The target is an AAA domain protein from an uncultured bacterium.

Target sequence: MKLLLGFIGEINSGKDTAAEYLVNKYGAYHIRQSHILDEILGVLGIEVSRRNEIDLGMALRSAFGADTVGKAVEKRLKQSDADIRVVQGIRFQEEFDIIQGMGAKMVYITAPSDMRYERSNKRREKSDDGQQTFTEFTATEKTEPTEVGIPMLGAQADVRICNDGDLDHLYQQLEQLIHGKSNEKN

Starting nanobody binder, numbered sequentially along the chain: QVQLQESGGGLVQAGGSLRLSCAASGSSFRIGDSGWYRQAPGKQRELVAAIISGGSPNYANSVKGRFTISRDNAANTVYLQMNSLKPEDTAVYYCNVEVEMPLGFFERYWGQGTQVTVSS

This is the structural model for those sequences.
């Protein structure tokens, strides 16, 4: 069985957990855009951080075209022969179009904003980061260049998974995704 | 299996009107969020109008005031009324619908597309 999945989701939607499950259970090949950006930052001797990943990615797109990072991901995917391949970090239409054009099933993994907010604050407790208000959390999603387009991409995905339950529920949804029939005809 | 049949496209003079229909057929199902998209040659597919389950319609800025999306739940049909058509509206128009599946799992189906050509 050969399956290529493109994951789209808001902050703390569960897309990382979903990808991790597929890696652990099915040996999936998992790639993010940040893996490529981190390699470049490393070559340049620049600290790997979320701010630097965003700035580098936007600079590369500005200099070399809106599809440049997406093409790099495509190249890495073509080098893998894994039965299941998962792409994460799809943020822009050009990336979505490239991955979908490879025959990927595009999957929007989302959750209610209040649940995503609660998950964000639990992570911040553990990392000693300062707590956010709900208003601050939602404002970040509306202003970050890598986040503002997620709902629009989600509306074009082949499948939407609402991750509003526990981990066992999410895992059942992923099993349906892997073994269920799909009508991806255009 | 759900299948979508688009109709109502064609050639129309600038300033004219067309009504697109997208009829969903198949086994027993509920239609969720629905929308119309369009794609001109060499361009990316873009949202034209969406109707969210339980919500108000949403439109692209370029079509506000000219296009109206509506839905007939009994007929499982989504409509796009297009008035005051301009040559810039020339594109293949695609409908899509979400179908609710068990486990909070929603599958999206796309139509085959219908050509709309607006002559100047």
């Amino acid at each position: 069985m050969k399956l290529l999945l493109g994951f789209i989701g808001e902050i703390n939607s569960g897309k990382d957990t979903a990808a991790e499950y597929l890696v652990n259970k099915y040996g999936a090949y998992h790639i993010r855009q940040s893996h490529i950006l981190d390699e470049i930052l490393g070559v340049l001797g620049i600290e790997v951080s979320r701010r630097n990943e965003i700035d580098l990615g936007m600079a590369l797109r500005s200099a070399f075209g809106a599809d440049t990072v997406g093409k790099a991901v495509e190249k890495r995917l073509k080098q893998s022969d894994a039965d299941i391949r998962v792409v994460q970090g799809i943020r822009f239409q050009e990336e979505f179009d490239i991955i979908q054009g490879m025959g990927a099933k595009m999957v929007y993994i989302t959750a209610p904003s209040d649940m995503r907010y609660e998950r964000s604050n639990k992570r911040r407790e553990k990392s000693d980061d300062g707590q956010q208000t709900f208003t601050e959390f939602t404002a970040t999603e509306k202003t970050e260049p890598t986040e503002v387009g997620i709902p629009m991409l989600g509306a074009q995905a082949d499948v939407r998974i609402c991750n509003d339950g526990d981990l066992d529920h999410l895992y059942q949804q992923l099993e349906q995704l892997i073994h269920g029939k799909s009508n991806e005809k255009n | 299996q759900v299948q979508l049949q688009e109709s109502g496209g064609g050639l129309v003079q600038a300033g004219g009107s067309l009504r697109l229909s997208c009829a969903a057929s198949g086994s027993s199902f509920r239609i969720g969020d629905s929308g119309w998209y369009r794609q001109a040659p060499g361009k990316q597919r873009e949202l034209v109008a969406a109707i969210i389950s339980g919500g108000s319609p949403n439109y692209a800025n370029s079509v506000k005031g000219r296009f109206t999306i509506s839905r007939d739940n009994a007929a499982n049909t989504v409509y796009l009324q297009m008035n005051s058509l301009k040559p810039e509206d020339t594109a293949v128009y695609y409908c899509n619908v979400e179908v609710e599946m068990p486990l909070g799992f929603f599958e999206r189906y796309w139509g085959q597309g219908t050509q709309v050509t607006v002559s100047s």

All structures and binding outcomes here come from computation, and none has been measured.

## Mutant 1: D33I

Binder D33, in CDR1, only grazes target R160. Replacing it with isoleucine increases predicted affinity, and the mutation is kept. I33 packs against target Y108, A155 and R160, suggesting that this patch suits a nonpolar side chain. Nearby, binder Y37 gains a hydrogen bond to the target A155 backbone and I52 meets target P151, while R108 loses its backbone bond to target D158.

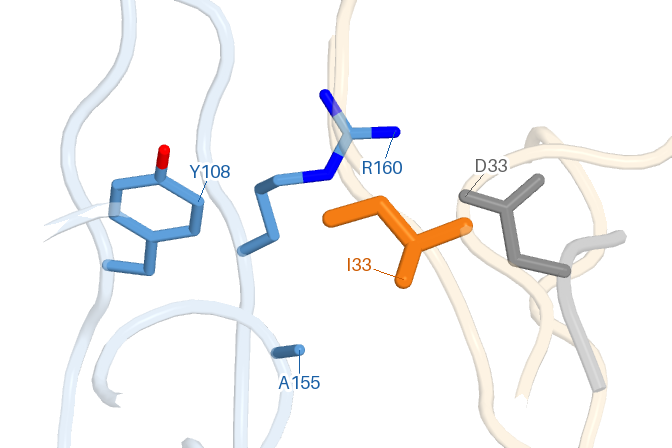
D33I beside target Y108, A155 and R160, with the old side chain gray, the new one orange and target residues blue. Throughout, dashed lines are the polar contacts of just the one model drawn; the discussion ignores those that don't recur across predictions.

## Mutant 2: F105Y

Binder F105, in CDR3, rests against target V159, I161, Q173, Q176 and L177. With tyrosine here, predicted binding is worse, and the mutation is discarded. Y105 keeps these contacts except Q173, and its hydroxyl may be poorly accommodated in this partly hydrophobic site.

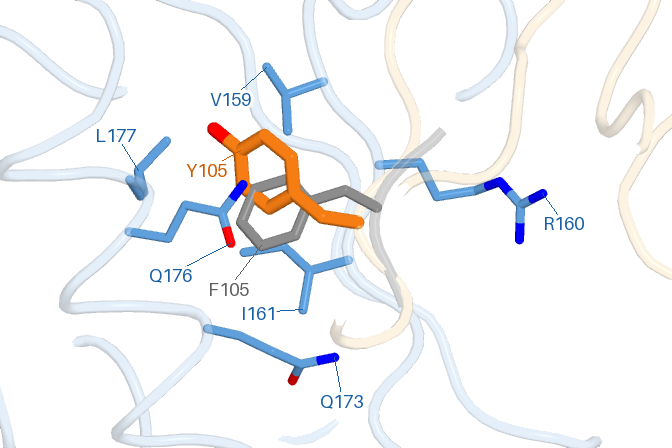
F105Y with target V159, R160, I161, Q173, Q176 and L177.

## Mutant 3: E98D

Binder E98, in CDR3, lies against target R160 and forms a salt bridge with it. Carrying E98D, the binder has a stronger predicted interaction than the best design so far, so the mutation joins D33I. Aspartate keeps the salt bridge without the packing, and the binder shifts, bringing its R30 to target D164 and A50 to target P151. The shorter acid may allow a better seating.

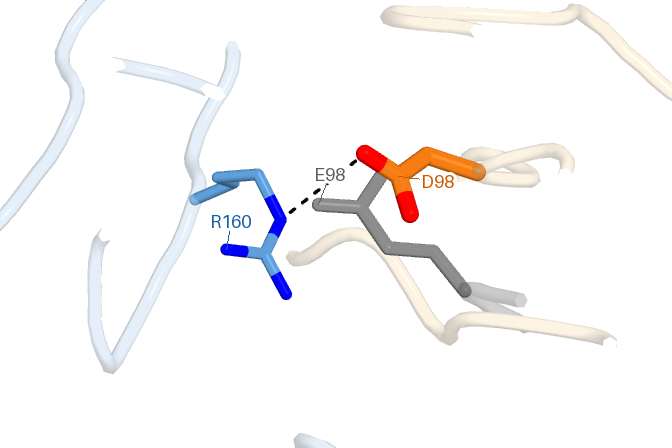
E98D with target R160.

## Mutant 4: L103P

Binder L103, in CDR3, packs against target Q172, Q173 and Q176, and its backbone hydrogen-bonds to target H169 and Q173. Proline sharply decreases predicted affinity and is dropped. It makes only glancing contact with H169 and Q173, and the pose moves. Its ring probably constrains the loop while reaching less of the target helix.

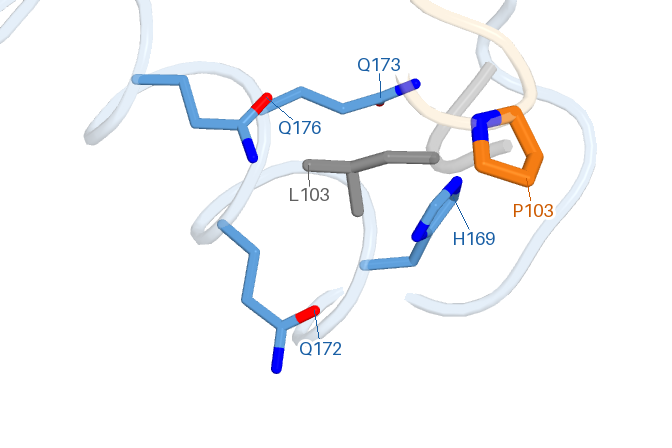
L103P with target H169, Q172, Q173 and Q176.

## Mutant 5: L103M

Methionine replaces the same leucine against the target helix. Predicted binding is about the same, and leucine stays. M103 preserves both backbone hydrogen bonds and packs against target H169 and Q172, so a flexible hydrophobic chain appears to be an adequate substitute.

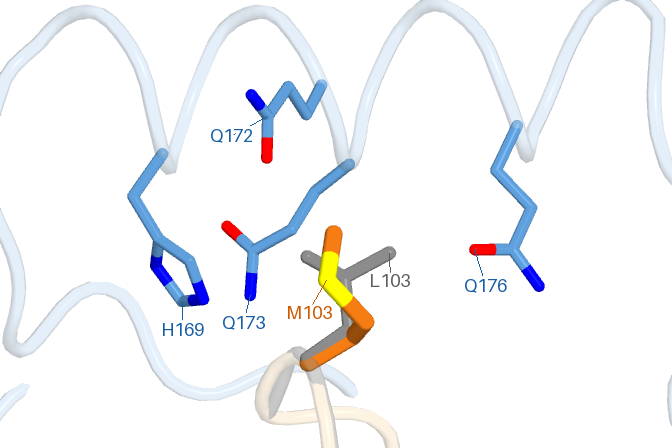
L103M with target H169, Q172, Q173 and Q176.

## Mutant 6: E100F

Binder E100, in CDR3, sits near the like-charged target D164. With E100F, the modelled interaction is weaker than that of the best design so far, and the mutation is dropped. Phenylalanine only brushes target C162, while binder A50 loses target P151 and M152. Any relief of repulsion seems outweighed by lost packing.

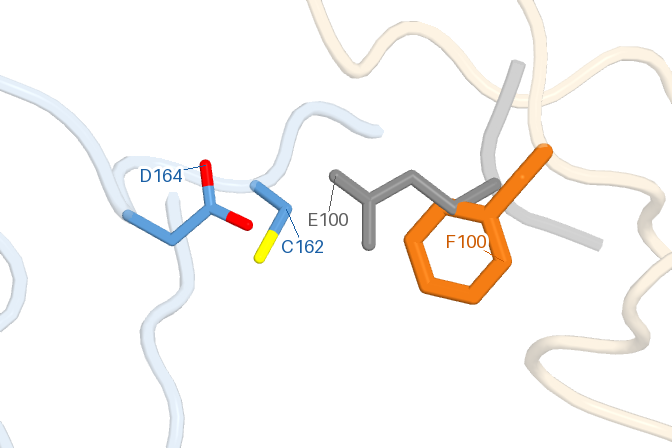
E100F with target C162 and D164.

## Mutant 7: R108S

Binder R108, in CDR3, hydrogen-bonds to the target A155 backbone, close to the like-charged target R160. Serine greatly decreases predicted affinity and is not kept. The binder adopts a different pose, with S108 just reaching target K142. Arginine's long reach to the backbone probably helps fix the orientation.

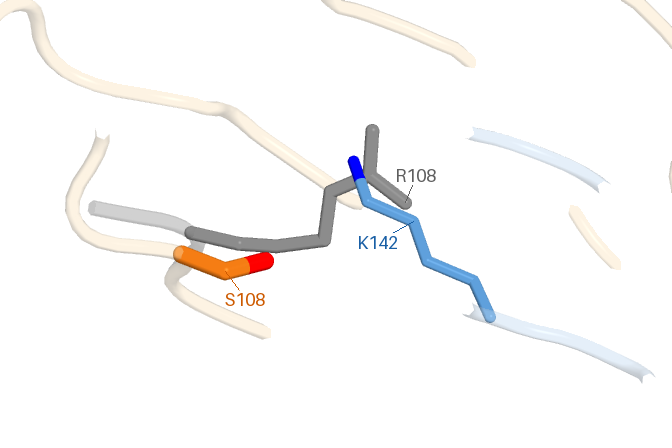
R108S with target K142, the old binder laid onto the new pose.

## Mutant 8: A50Y

Binder A50, in CDR2, sits against target P151 and M152. The tyrosine mutant is predicted to bind far worse and is discarded. No reliable pose emerges, plausibly because the ring cannot fit where a methyl group already meets the target.

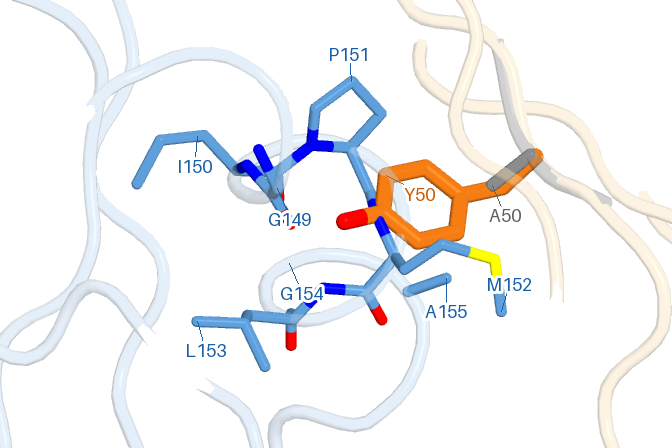
A50Y laid onto the earlier pose, with target residues G149 to A155.

## Mutant 9: N58W

Binder N58, in CDR2, hydrogen-bonds to the target V148 backbone and packs against target P151 and M152. Carrying N58W, the binder has a weaker predicted interaction, so asparagine stays. Tryptophan keeps the packing but not the hydrogen bond, and binder L47 and A50 lose target Q156 and M152, respectively. A small polar residue may suit this spot better.

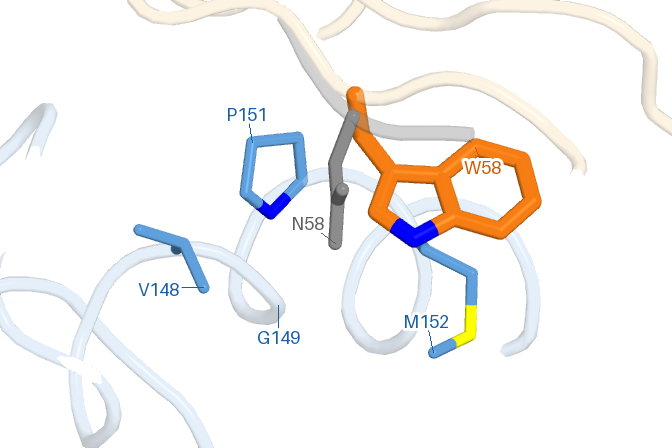
N58W with target V148, G149, P151 and M152.

## Mutant 10: I33F

Binder I33 now lies against target Y108, G154 and A155. Phenylalanine decreases predicted affinity severely and is dropped. The complex has no dependable pose, suggesting that the patch has room for isoleucine but not for a rigid aromatic ring.

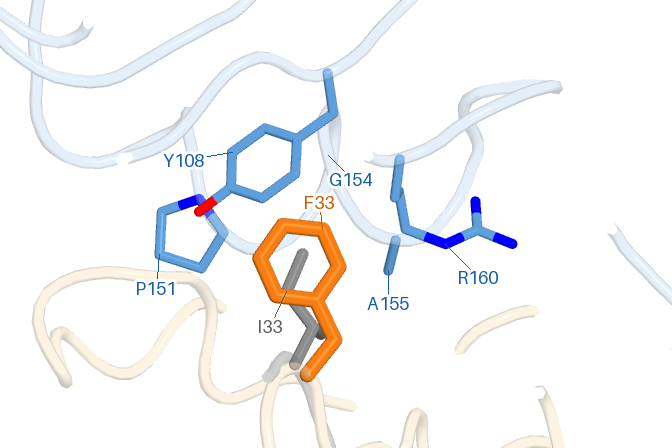
I33F laid onto the earlier pose, with target Y108, P151, G154, A155 and R160.

## Mutant 11: P57V

Binder P57, in CDR2, makes marginal contact with target V148 and P151. Valine is expected to leave binding about the same and is not adopted. Its contacts are equally faint, consistent with a peripheral position.

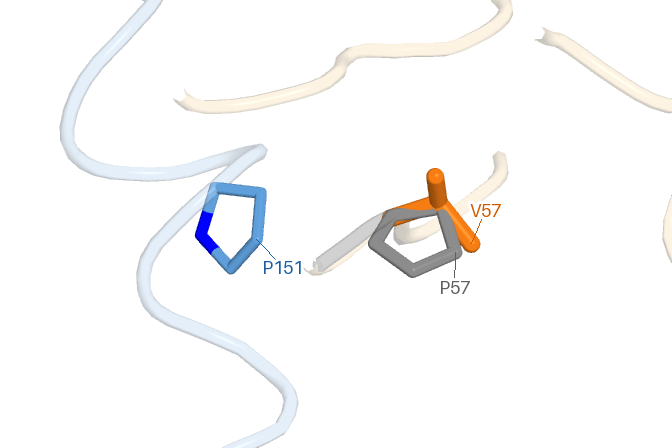
P57V with target P151.

## Mutant 12: N58F

Phenylalanine replaces binder N58, beside target V148, P151 and M152. The modelled interaction is much weaker than that of the best design so far, and the mutation is discarded. Like tryptophan, F58 keeps the packing without the hydrogen bond, and binder A50 now loses both P151 and M152. The ring may disturb its neighbors' fit.

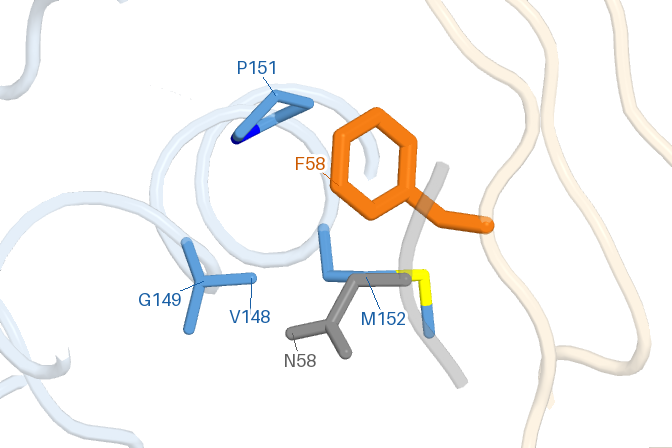
N58F with target V148, G149, P151 and M152.

## Mutant 13: S34V

Binder S34, in CDR1, has no persistent target contact. Valine increases predicted affinity and is carried forward with D33I/E98D. V34 also makes no lasting contact, but binder I33 trades target G154 and A155 for R160, I52 gains target Y108, and R30 loses its salt bridge. The effect is presumably indirect, perhaps through valine's preference for strand conformations.

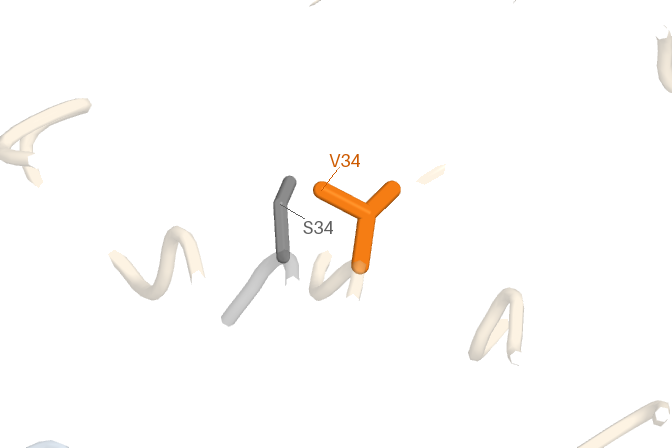
S34V, with no target residue close enough to be drawn.

## Mutant 14: F105Y

F105Y is tested again in the updated binder, where F105 contacts target V159, I161, Q173 and Q176. Computed binding is far worse, and phenylalanine stays. Tyrosine gains target L177 but loses I161 and Q173, and binder L103 loses its packing on the helix. The hydroxyl again seems to fit poorly.

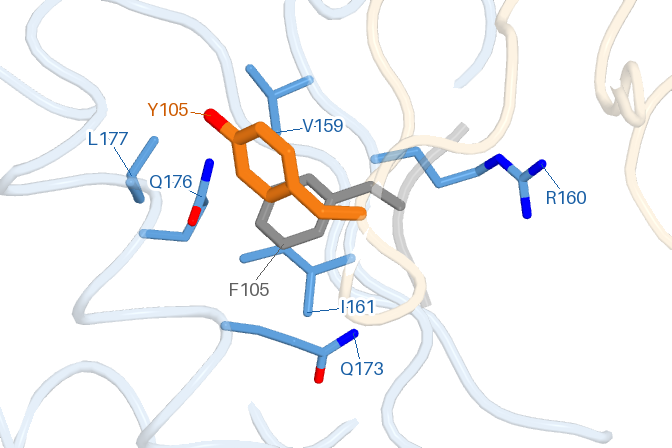
F105Y with target V159, R160, I161, Q173, Q176 and L177.

## Mutant 15: R108A

Binder R108 still bonds to the target A155 backbone near R160. Carrying R108A, the binder has a far weaker predicted interaction, and the mutation is dropped. No pose is predicted with confidence. Together with the serine result, this suggests that arginine's anchoring outweighs any charge repulsion.

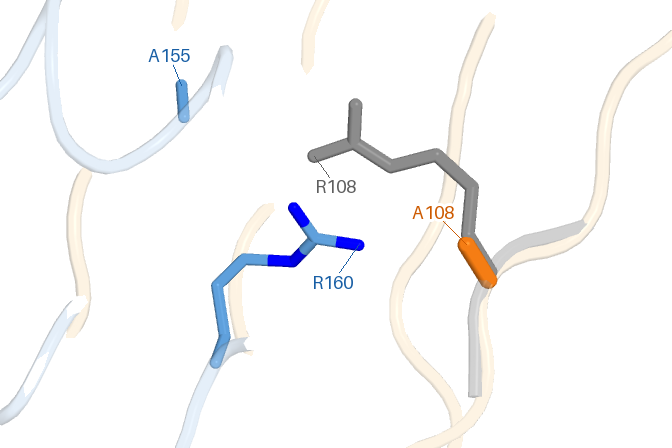
R108A laid onto the earlier pose, with target A155 and R160.

## Mutant 16: L103P

Binder L103 now packs against target Q172, Q173 and Q176, with a backbone hydrogen bond to Q173. Proline again lowers predicted affinity sharply and is discarded. It forms a backbone bond to target H169 but loses the packing, and the shifted pose breaks the bond from binder Y37 to target A155. Loop strain and lost side-chain contact remain plausible causes.

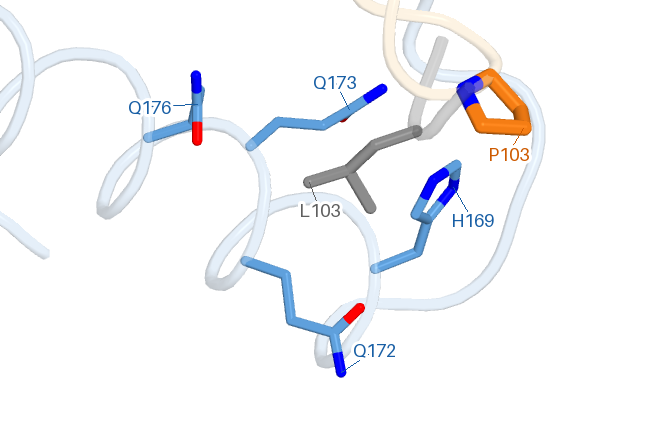
L103P with target H169, Q172, Q173 and Q176.

## Mutant 17: N58I

Binder N58 now packs against target P151 and M152 without its earlier hydrogen bond. Isoleucine gives far worse predicted binding and is not kept. It touches the same residues, and binder R108 and W110 even gain contacts, so the contacts do not explain the decline. Nor can the V148 bond alone account for the preference for asparagine.

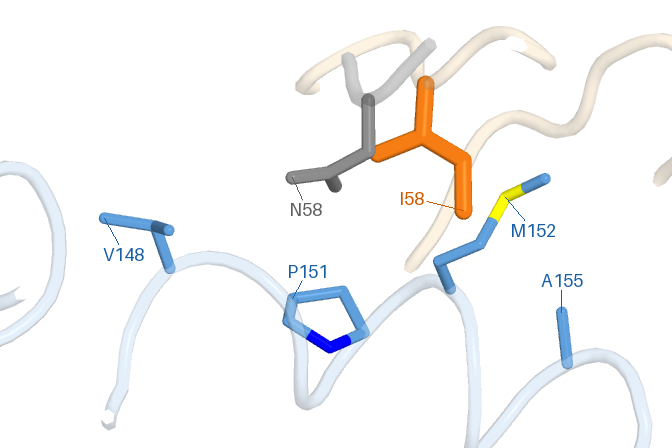
N58I with target V148, P151, M152 and A155.

## Final design

The best design overall is D33I/S34V/E98D, with a confidently modelled interface and far better predicted binding than the start.

Final sequence: QVQLQESGGGLVQAGGSLRLSCAASGSSFRIGIVGWYRQAPGKQRELVAAIISGGSPNYANSVKGRFTISRDNAANTVYLQMNSLKPEDTAVYYCNVDVEMPLGFFERYWGQGTQVTVSS

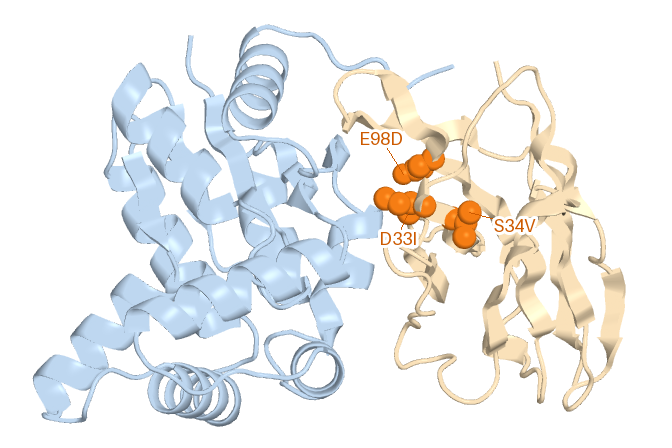
The final complex, with the target pale blue, the binder pale orange and the side chains that differ from the start as orange spheres.

## What the target wants

The predictions favor a CDR3 that runs along the target strand, with binder G104 and F106 bonded backbone to backbone with target C162 and R160. Position 105 prefers phenylalanine to tyrosine against target V159 and I161, and 103 takes leucine or methionine against the helix around target Q172. Position 98 favors a short acid paired with target R160, and 108 an arginine reaching the target A155 backbone.

Outside CDR3, binder Y37, L47 and I52 cover target Y108 and the surface from P151 to Q156. The models favor isoleucine at binder position 33, valine beside it at 34, a small alanine at 50 and asparagine at 58, while 57 accepts proline or valine. They disfavor aromatic rings at 33, 50 and 100, large hydrophobic residues at 58, proline at 103 and short side chains at 108.